A lysine on a β-strand of the target, the flagellar protein FlbD from Micrococcales, is the landmark of this site: the starting antibody Fv surrounds it with acidic and aromatic side chains. All structures and binding effects described here are computed, and would have to be confirmed by experiment.

Target sequence: MIVVTRLNDRQFAINPDLIERIHVNPDTTLVMVDGAKYIVTESMTEVIDRIAYYRARVIALAHSGAAVDSGPQLGIVSDLDDSADRAEQAVPLRPRKI

Starting Fv: VH: EVQLVESGGGLIQPGGSLRLSCAASGLTLSSYSVSWVRQAPGKGLEWVSVIGYRGDTEYADSVKGRFTISRDNSKNTLYLQMNSLRAEDTAVYYCARGDGDDVSWGQGTLVTVSS VL: DIQMTQSPSSLSASVGDRVTITCQASQDIDDFLNWYQQKPGKAPKLLIYDATKLQTGVPSRFSGSGSGTDFTFTISSLQPEDIATYYCQQWYSSPHTFGQGTRLEIK

Co-folded model of the target and the binder:
């Protein structure tokens, strides 16, 4: 989900996977796969950046979640400095910058 | 209740200037795309200009270079500065907020350009 | 600029008739099209937005169809209060051009 703002200054969360295209005239219109339109205050670039950040975060959480037991491990891998530490065991990956 | 009230229309000679105002109540104009639309007597509607949420402006070719759209957020008011007026600019001028299903129009103000 | 060609320019029909007005765009505008009703001395009133969607408070006898370049506005059963001029408007790109209008009269 990403947060965007309608042209009445009301914020809402939208599923970016359902955005078919972004149209500008001169305000930004999100055209949804079901045909709904939302005119938002953000620029097209801002919406694209929020989508990119959302996807980057989802990928980061998936790597963190895949590396641990089924318990909730919330966002703790933001510090990839311990690429070796989490090796508690298990596994050989180590995508780290250290 | 949303209200858009235009003012500043009147009789002017060719080559003259006028500034139209559109005062808003019940909404914050800076939160919307806002337009000027005109209608010559007995004629159809003609889009004139728009100012978007982020301040982008666009103009019809017939007025580009002569008309300037602006807004004053502290007064919640849209303006149209009209310079080098011509007889063909004679029309009722409406301000309109239009975005999808959320459309509001003012009552219009008459501009007559005549010698 | 996107030109909007509206047909017919004027139309005369009887109460209860089905009325059809068409609007053709000079390029693909998806469904970025509105239909307005204007009565003499008044500002335009939005009836149909996004080509097919009925505005709140508008009677269900009004409808719109089409996408791309060819659009149709229909009054299923004409009423006396429907005497007006009708306009289509595209908002796909600036300038947000209107059709020339269709003057509707009752016989």
């Amino acid at each position: 989900m990403i947060v965007v703002t309608r042209l009445n200054d009301r914020q809402f969360a939208i599923n970016p996977d359902l955005i078919e295209r972004i149209h500008v005239n001169p305000d930004t219109t999100l055209v949804m796969v079901d045909g709904a339109k939302y005119i938002v205050t953000e620029s097209m670039t801002e919406v694209i950046d929020r989508i990119a950040y959302y996807r980057a975060r989802v990928i980061a959480l998936a790597h963190s979640g895949a590396a641990v037991d089924s318990g909730p491990q919330l966002g703790i891998v933001s510090d990839l400095d311990d690429s070796a530490d989490r090796a508690e065991q298990a596994v050989p990956l180590r995508p780290r910058k250290i | 209740e949303v209200q858009l009230v235009e003012s500043g229309g009147g009789l002017i000679q060719p080559g003259g200037s006028l500034r139209l105002s559109c005062a808003a109540s019940g909404l914050t104009l800076s939160s919307y795309s806002v337009s000027w639309v005109r209608q010559a007597p007995g004629k159809g509607l003609e889009w004139v200009s728009v100012i978007g949420y982020r301040g982008d402006t666009e103009y019809a070719d017939s007025v580009k270079g002569r008309f300037t759209i602006s807004r004053d957020n502290s007064k919640n008011t849209l303006y149209l500065q009209m310079n080098s007026l011509r007889a063909e600019d004679t029309a009722v001028y409406y301000c309109a907020r239009g975005d999808g299903d959320d459309v509001s129009w003012g009552q219009g103000t008459l501009v007559t350009v005549s010698s | 600029d996107i030109q909007m060609t509206q047909s017919p320019s004027s139309l005369s029909a009887s109460v209860g008739d089905r009325v059809t007005i068409t609007c053709q765009a000079s390029q693909d505008i998806d469904d970025f099209l509105n239909w307005y009703q204007q009565k003499p001395g008044k500002a335009p009133k939005l009836l149909i937005y996004d080509a097919t969607k009925l505005q709140t408070g508008v009677p269900s006898r009004f409808s719109g169809s089409g996408s791309g370049t060819d659009f149709t506005f229909t009054i299923s059963s004409l009423q006396p209060e429907d005497i007006a001029t009708y306009y289509c408007q595209q908002w796909y790109s600036s300038p947000h051009t209107f059709g020339q209008g269709t003057r509707l009269e009752i016989k």

Numbering runs sequentially along each chain rather than by an antibody scheme, and binder residues are marked heavy or light. At the start, the light chain covers that lysine, target Lys37, and the target surface around Arg21, His23 and Asn25. The heavy chain meets the target at Leu7 to Asp9, Pro26 to Asp27 and Thr41 to Ser43. Each candidate is made from the best design so far, the incumbent, and compared with it.

Candidate 1 carries light D30E, at a CDR-L1 aspartate that forms a salt bridge with target Arg21. For this substitution, predicted binding is steady, and the starting design remains the incumbent. Glutamate makes the same bridge, so the extra methylene appears easy to accommodate.

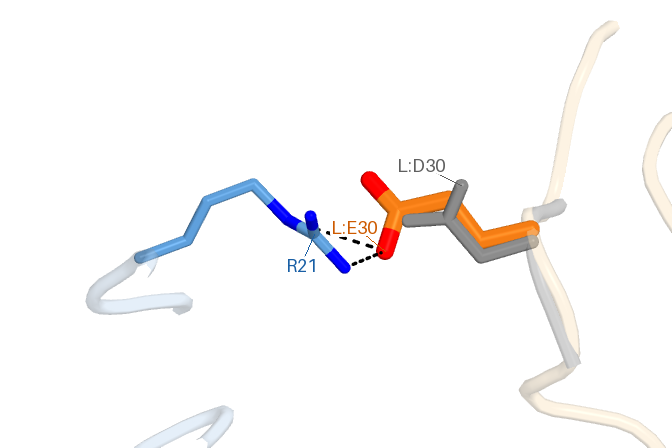
Light D30E beside target Arg21, with the old side chain in gray, the new one in orange and the target residue in blue. Here and below, any dashes link polar atoms that lie close in one sampled model; a bond that most other predictions lack is treated as absent in the text.

Candidate 2 combines heavy S31Q, Y32F and G52L with light H96Y. Heavy Ser31 hydrogen-bonds to target Asp9, heavy Tyr32 rests against target Asn8, heavy Gly52 grazes target Pro26 and Asp27, and light His96 bonds to the backbone of target Asn25. The set is predicted to weaken binding and is dropped. The complex cannot be modelled reliably, so the loss cannot be traced to any one substitution.

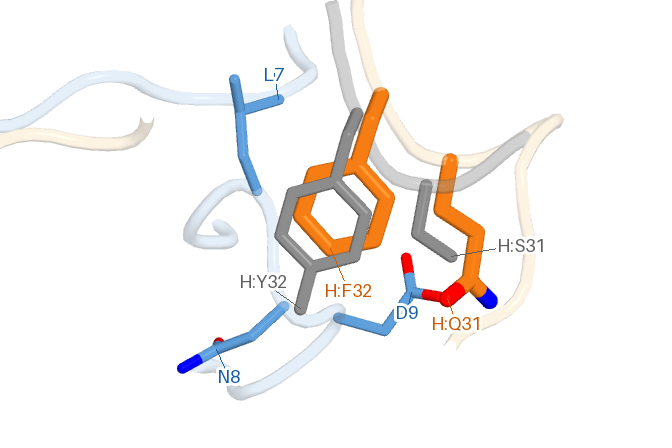
Heavy S31Q and Y32F, overlaid on the earlier pose, with target Leu7, Asn8 and Asp9.

Candidate 3 combines heavy S33D and Y53H with light D31T and F32H. Heavy Ser33 and the backbone of heavy Tyr53 hydrogen-bond to target Asp27, and the tyrosine also lies against target Leu7 and Thr41. Light Asp31 pairs with target Lys37, while light Phe32 covers target His23, Thr29, Val31 and Lys37. With the incumbent as the baseline, the set sharply lowers predicted affinity and is discarded. No dependable binding geometry emerges. Placing an acid beside target Asp27, removing one beside target Lys37 and shrinking the aromatic rings could all contribute.

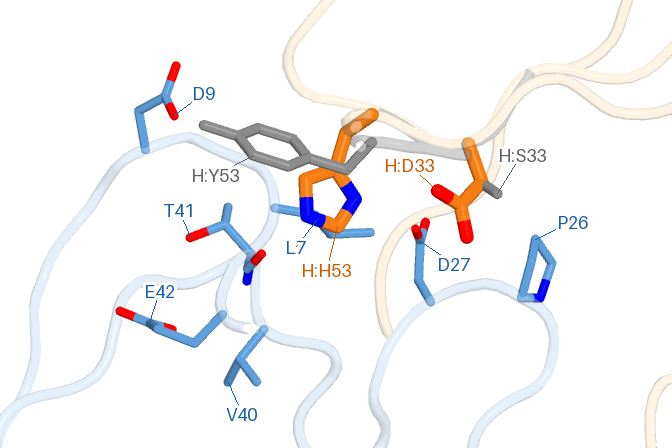
Heavy Y53H and S33D, overlaid on the earlier pose, with target residues including Leu7, Asp27 and Thr41.

Candidate 4 carries heavy G100L, at a CDR-H3 glycine that only brushes target Ile39. In the model, this variant seems to bind more strongly than the incumbent, and it takes over. The leucine settles against target Lys37 and Ile39, probably burying nonpolar surface that glycine leaves open. Elsewhere, heavy Tyr53 gains a hydrogen bond to target Asp9, and heavy Asp99 a salt bridge with target Arg6.

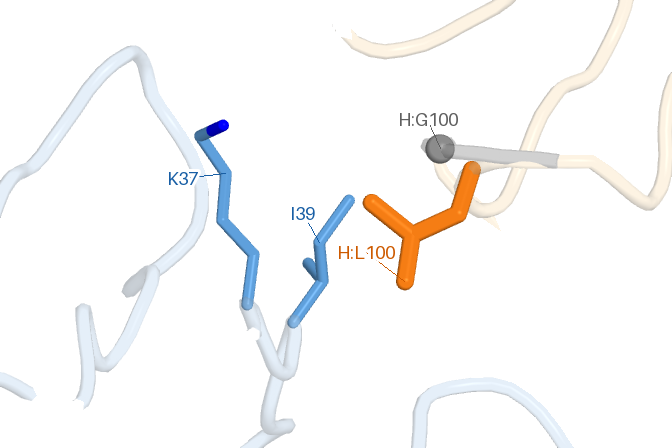
Heavy G100L with target Lys37 and Ile39.

Candidate 5 carries light S93V, at a CDR-L3 serine in marginal contact with target Asn25. In terms of predicted binding, the variant is unchanged, and the serine stays. Valine is just as peripheral, which suggests that neither side chain contributes much.

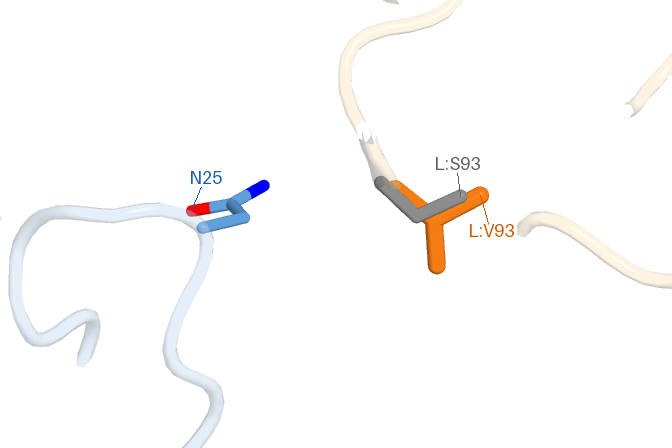
Light S93V with target Asn25.

Candidate 6 carries light F32H alone, replacing the CDR-L1 ring that spans target His23, Thr29, Val31 and Lys37. For this substitution, computed binding is much lower, and phenylalanine is retained. Histidine reaches only target Lys37. Light Asp50 also stops packing against that lysine, and light Tyr92 loses its backbone hydrogen bond to target His23. A smaller, more polar ring apparently cannot cover this face of the strands, which may also explain part of the result for candidate 3.

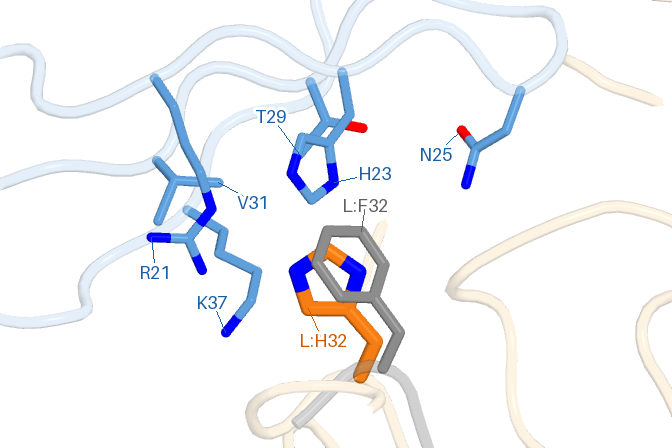
Light F32H with target Arg21, His23, Asn25, Thr29, Val31 and Lys37.

Candidate 7 carries light H96L, at the CDR-L3 histidine that hydrogen-bonds to the backbone of target Asn25. The substitution is expected to weaken binding and is not kept. Leucine finds no lasting contact with the target, and the inability of its side chain to hydrogen-bond is the likely cause.

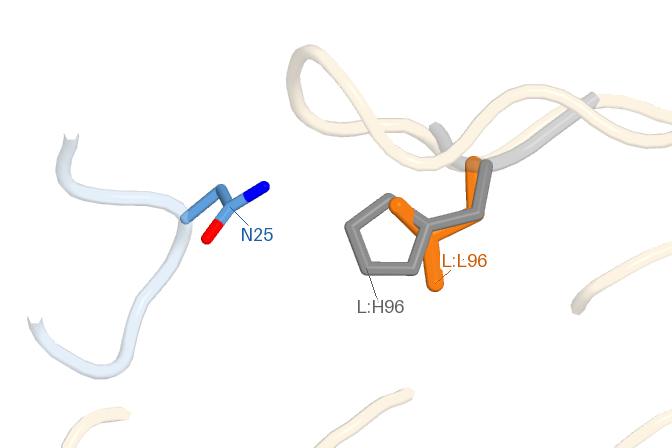
Light H96L with target Asn25.

Candidate 8 carries light W91Q. This CDR-L3 tryptophan lies against target Lys37 and Ile39, and its backbone bonds to target Asn25. Relative to the incumbent, the substitution lowers modelled affinity and is set aside. Glutamine preserves the backbone bond but not the packing, implying that the broad indole surface matters. The heavy chain also adjusts: its Ser31 releases target Asp9, and its Asp99 exchanges the bridge to target Arg6 for contact with target Ile39.

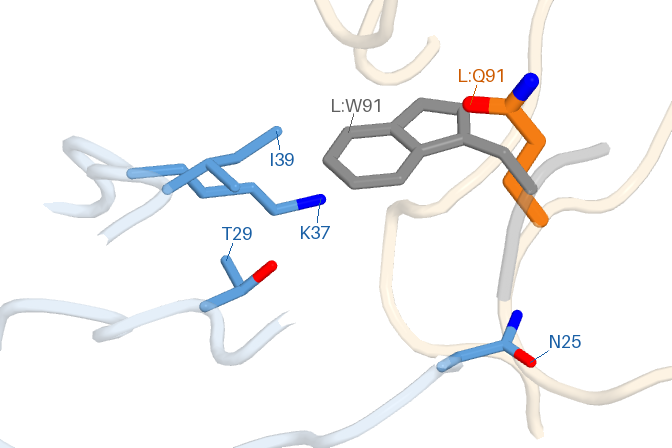
Light W91Q with target Asn25, Thr29, Lys37 and Ile39.

Candidate 9 carries heavy G98F, at a CDR-H3 glycine that scarcely reaches target Leu7. The variant appears, by prediction, to bind more strongly than the incumbent, and replaces it. The contacts do not explain this, since phenylalanine has no persistent target partner and heavy Asp99 loses its bridge to target Arg6. Replacing a flexible glycine might steady the loop, but that is conjecture.

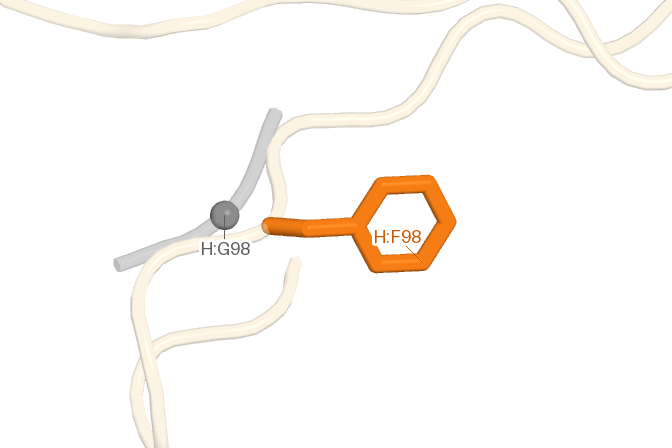
Heavy G98F, with no target residue near enough to be drawn.

Candidate 10 combines heavy S31K, Y32N and Y53V with light P95R. In the incumbent, heavy Ser31 bonds to target Asp9, and heavy Tyr32 lies against target Leu7 and Asn8. Heavy Tyr53 touches target Leu7 and Thr41 and bonds to target Asp9 and Asp27, while light Pro95 has no regular target partner. As for predicted binding, the variant is improved, and all four substitutions are carried forward.

Heavy Lys31 now forms a salt bridge with target Asp9, packs along target Asn8 and Asp9, and shares a backbone-to-backbone hydrogen bond with that asparagine. Heavy Asn32 and the backbone of heavy Thr28 also bond to target Asn8. Heavy Val53 keeps the backbone bond to target Asp27 and sits against it and target Thr41, whereas light Arg95 remains unengaged. The bridge from heavy Asp99 to target Arg6 returns, and at target Asn25 light Trp91 gains packing as light Tyr92 loses a backbone bond. A better polar match to target Asn8 and Asp9 is a plausible reason, although no substitution can be credited alone.

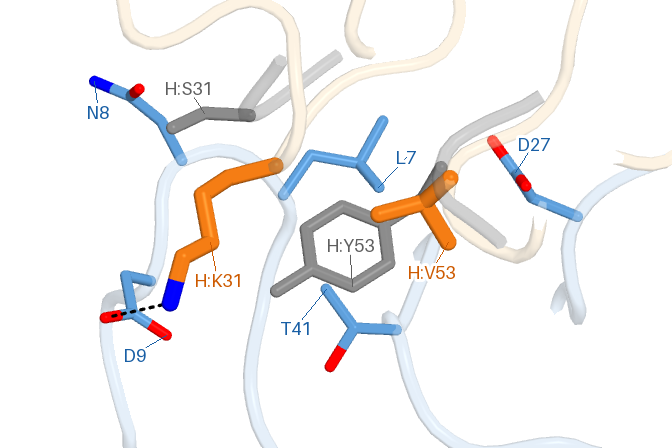
Heavy Y53V and S31K with target Leu7, Asn8, Asp9, Asp27 and Thr41.

Candidate 11 combines heavy V53I and F98Y with light W91R and S93V. Heavy Val53 contacts target Asp27 and Thr41, and light Trp91 covers target Asn25, Thr29, Lys37 and Ile39. Heavy Phe98 merely skims target Leu7 and Ile39, as light Ser93 does target Asn25. For this set, predicted binding is lower, and the incumbent stands. Heavy Ile53 adds contact with target Leu7, while heavy Tyr98 and light Val93 stay peripheral. Light Arg91 retains only the backbone bond to target Asn25, and heavy Thr28 and Lys31 let go of target Asn8. Candidate 8 makes the missing indole a reasonable suspect, perhaps compounded by a positive charge near target Lys37.

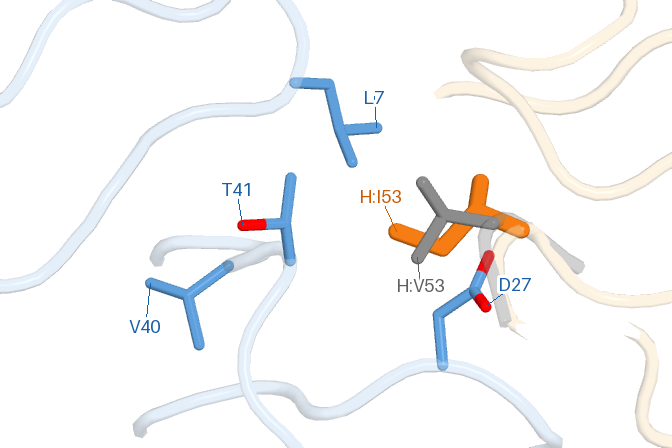
Heavy V53I with target Leu7, Asp27, Val40 and Thr41.

Candidate 12 combines heavy K31R, S33A and D99T with light D30N. Heavy Lys31 engages target Asn8 and Asp9, heavy Ser33 bonds to target Asp27, heavy Asp99 meets target Arg6 and Leu7, and light Asp30 pairs with target Arg21. Together the substitutions weaken computed binding, and none is kept. Heavy Arg31 still bridges to target Asp9, and heavy Val53 picks up target Leu7. However, the bridges to target Arg6 and Arg21, the serine's hydrogen bond and the CDR-H1 bonds to target Asn8 all disappear. The cost may reflect these polar losses in combination.

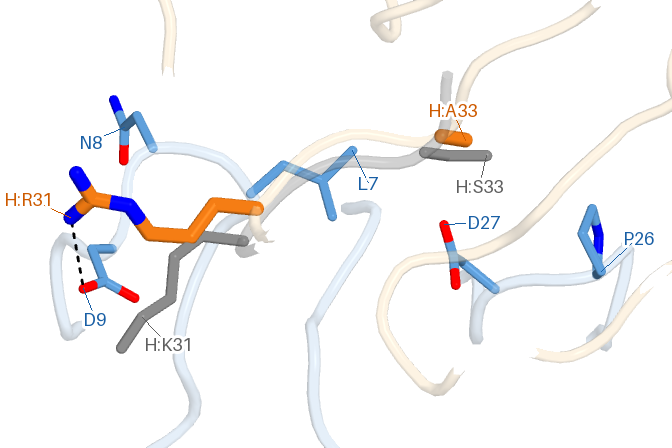
Heavy K31R and S33A with target Leu7, Asn8, Asp9, Pro26 and Asp27.

Candidate 13 carries light D30T, again at the partner of target Arg21. Against the incumbent, it keeps predicted affinity at baseline and is not adopted. Threonine hardly reaches the arginine, and several heavy-chain contacts with target Asn8 lapse as well. Since both glutamate and threonine are tolerated, this salt bridge seems to add little, possibly because water competes for the charges.

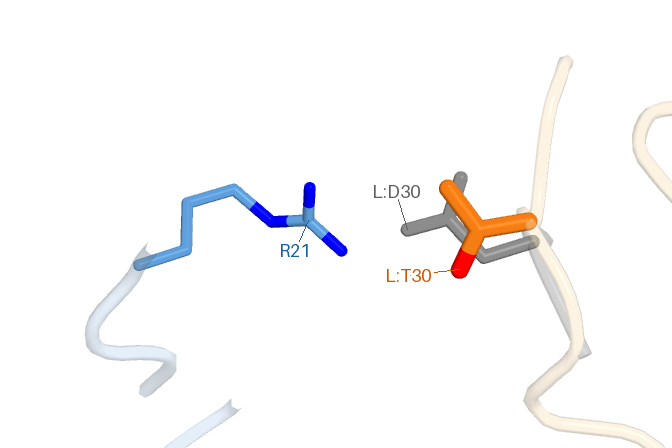
Light D30T with target Arg21.

Candidate 14 combines heavy T28S, K31R, N32Y and D99S. Heavy Thr28, Lys31 and Asn32 all hydrogen-bond to target Asn8, and the lysine also pairs with target Asp9. Heavy Asp99 bridges to target Arg6 and touches target Leu7. The model suggests that this variant binds less strongly than the incumbent, which is retained. Heavy Arg31 holds on to target Asp9, but heavy Ser28 and Ser99 disengage, heavy Tyr32 only grazes target Leu7 and Asp27, and heavy Val53 leaves target Thr41. As in candidate 12, releasing target Asn8 and Arg6 together may be responsible.

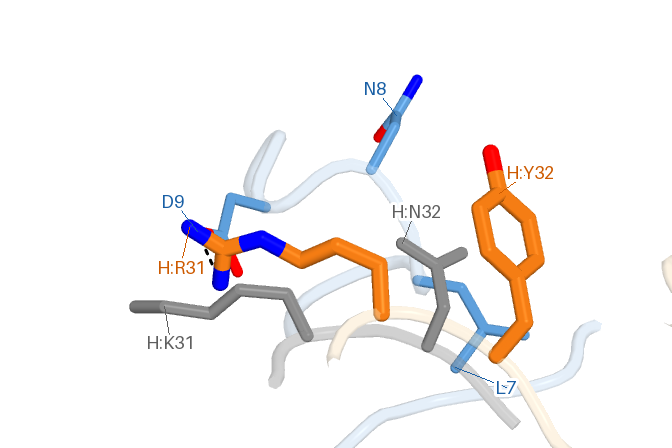
Heavy K31R and N32Y with target Leu7, Asn8 and Asp9.

Candidate 15 carries heavy G26R, at a CDR-H1 glycine in glancing contact with target Asn8. In modelled binding, the variant is unchanged, so glycine remains. The arginine forms no stable interaction with the target and presumably lies outside the useful interface.

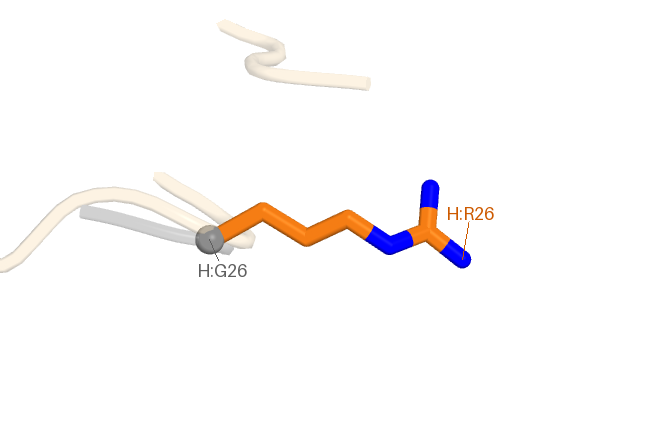
Heavy G26R, with no target residue close enough to show.

Candidate 16 carries heavy L27F, at the neighbouring leucine, which also just brushes target Asn8. The substitution leaves predicted binding about the same and is not carried forward. Phenylalanine is no more engaged than leucine. Heavy Asn32 loses its packing against target Asn8 and heavy Ser33 its bond to target Asp27, apparently at little net cost.

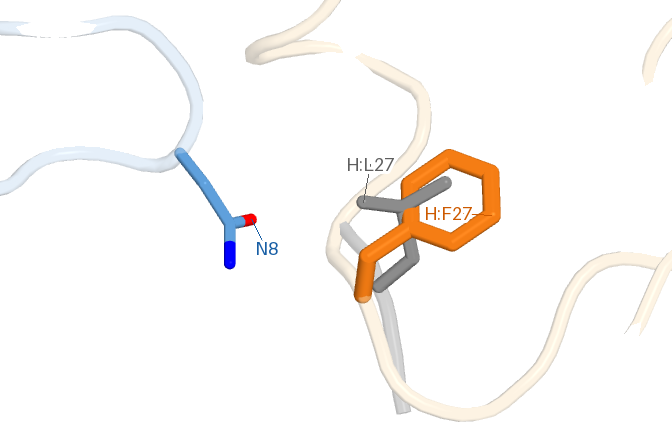
Heavy L27F with target Asn8.

Candidate 17 carries heavy T28R, at the CDR-H1 threonine whose backbone bonds to target Asn8. With the incumbent as the baseline, expected affinity stays level, and threonine is kept. Arginine forms a salt bridge with target Asp9, but the backbone bond goes, and heavy Asn32 also parts from target Asn8. The gain and the losses probably offset each other.

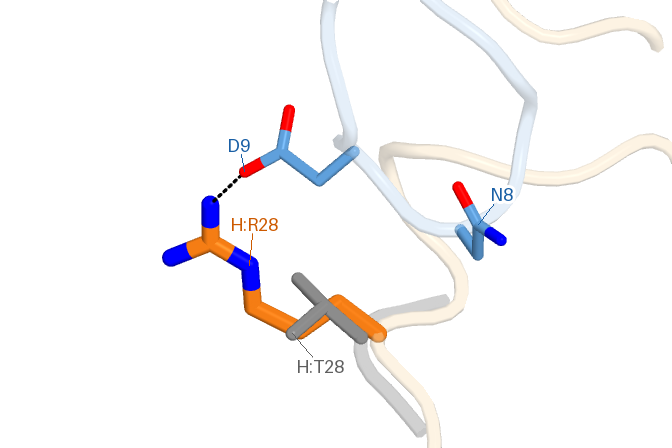
Heavy T28R with target Asn8 and Asp9.

The best design overall is candidate 10, which differs from the start by heavy S31K, Y32N, Y53V, G98F and G100L and light P95R. It is predicted to bind far better than the starting Fv, and its interface is modelled with confidence.

Final Fv: VH: EVQLVESGGGLIQPGGSLRLSCAASGLTLSKNSVSWVRQAPGKGLEWVSVIGVRGDTEYADSVKGRFTISRDNSKNTLYLQMNSLRAEDTAVYYCARFDLDDVSWGQGTLVTVSS VL: DIQMTQSPSSLSASVGDRVTITCQASQDIDDFLNWYQQKPGKAPKLLIYDATKLQTGVPSRFSGSGSGTDFTFTISSLQPEDIATYYCQQWYSSRHTFGQGTRLEIK

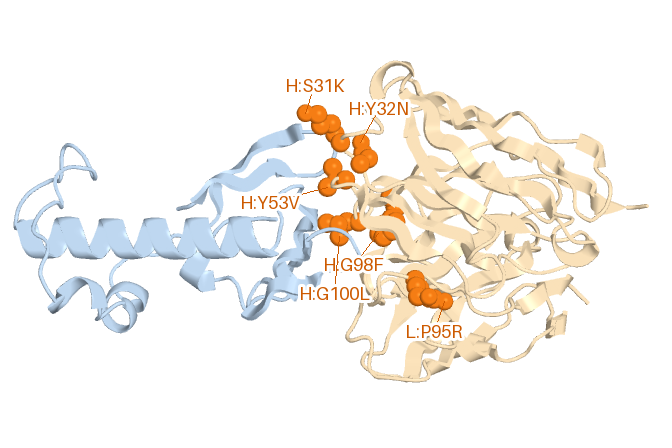
The whole final complex, with the target in pale blue, the binder in pale orange and the side chains that differ from the start as orange spheres.

Against this target, the predictions favor broad, largely nonpolar coverage of the strands around target Lys37 and Ile39: phenylalanine at light 32, tryptophan at light 91 and leucine at heavy 100. Light Asp31 and Asp50 complement the lysine's charge, although neither is tested alone. Light 96 appears to need a side chain, such as histidine, that can hydrogen-bond to the backbone of target Asn25. Phenylalanine is preferred to glycine at heavy 98, for reasons that remain unclear.

Around target Asn8 and Asp9, the favored arrangement is lysine at heavy 31 and asparagine at heavy 32, alongside valine at heavy 53 and aspartate at heavy 99, with support only from grouped substitutions. Light 30 and 93 and heavy 26 to 28 tolerate the replacements tried, and gaining or losing a salt bridge there does not by itself signal a change in predicted binding. The predictions argue against smaller or more polar replacements for the aromatics at light 32 and 91, against leucine at light 96, and against combinations that give up the bonds to target Asn8 and Arg6 together.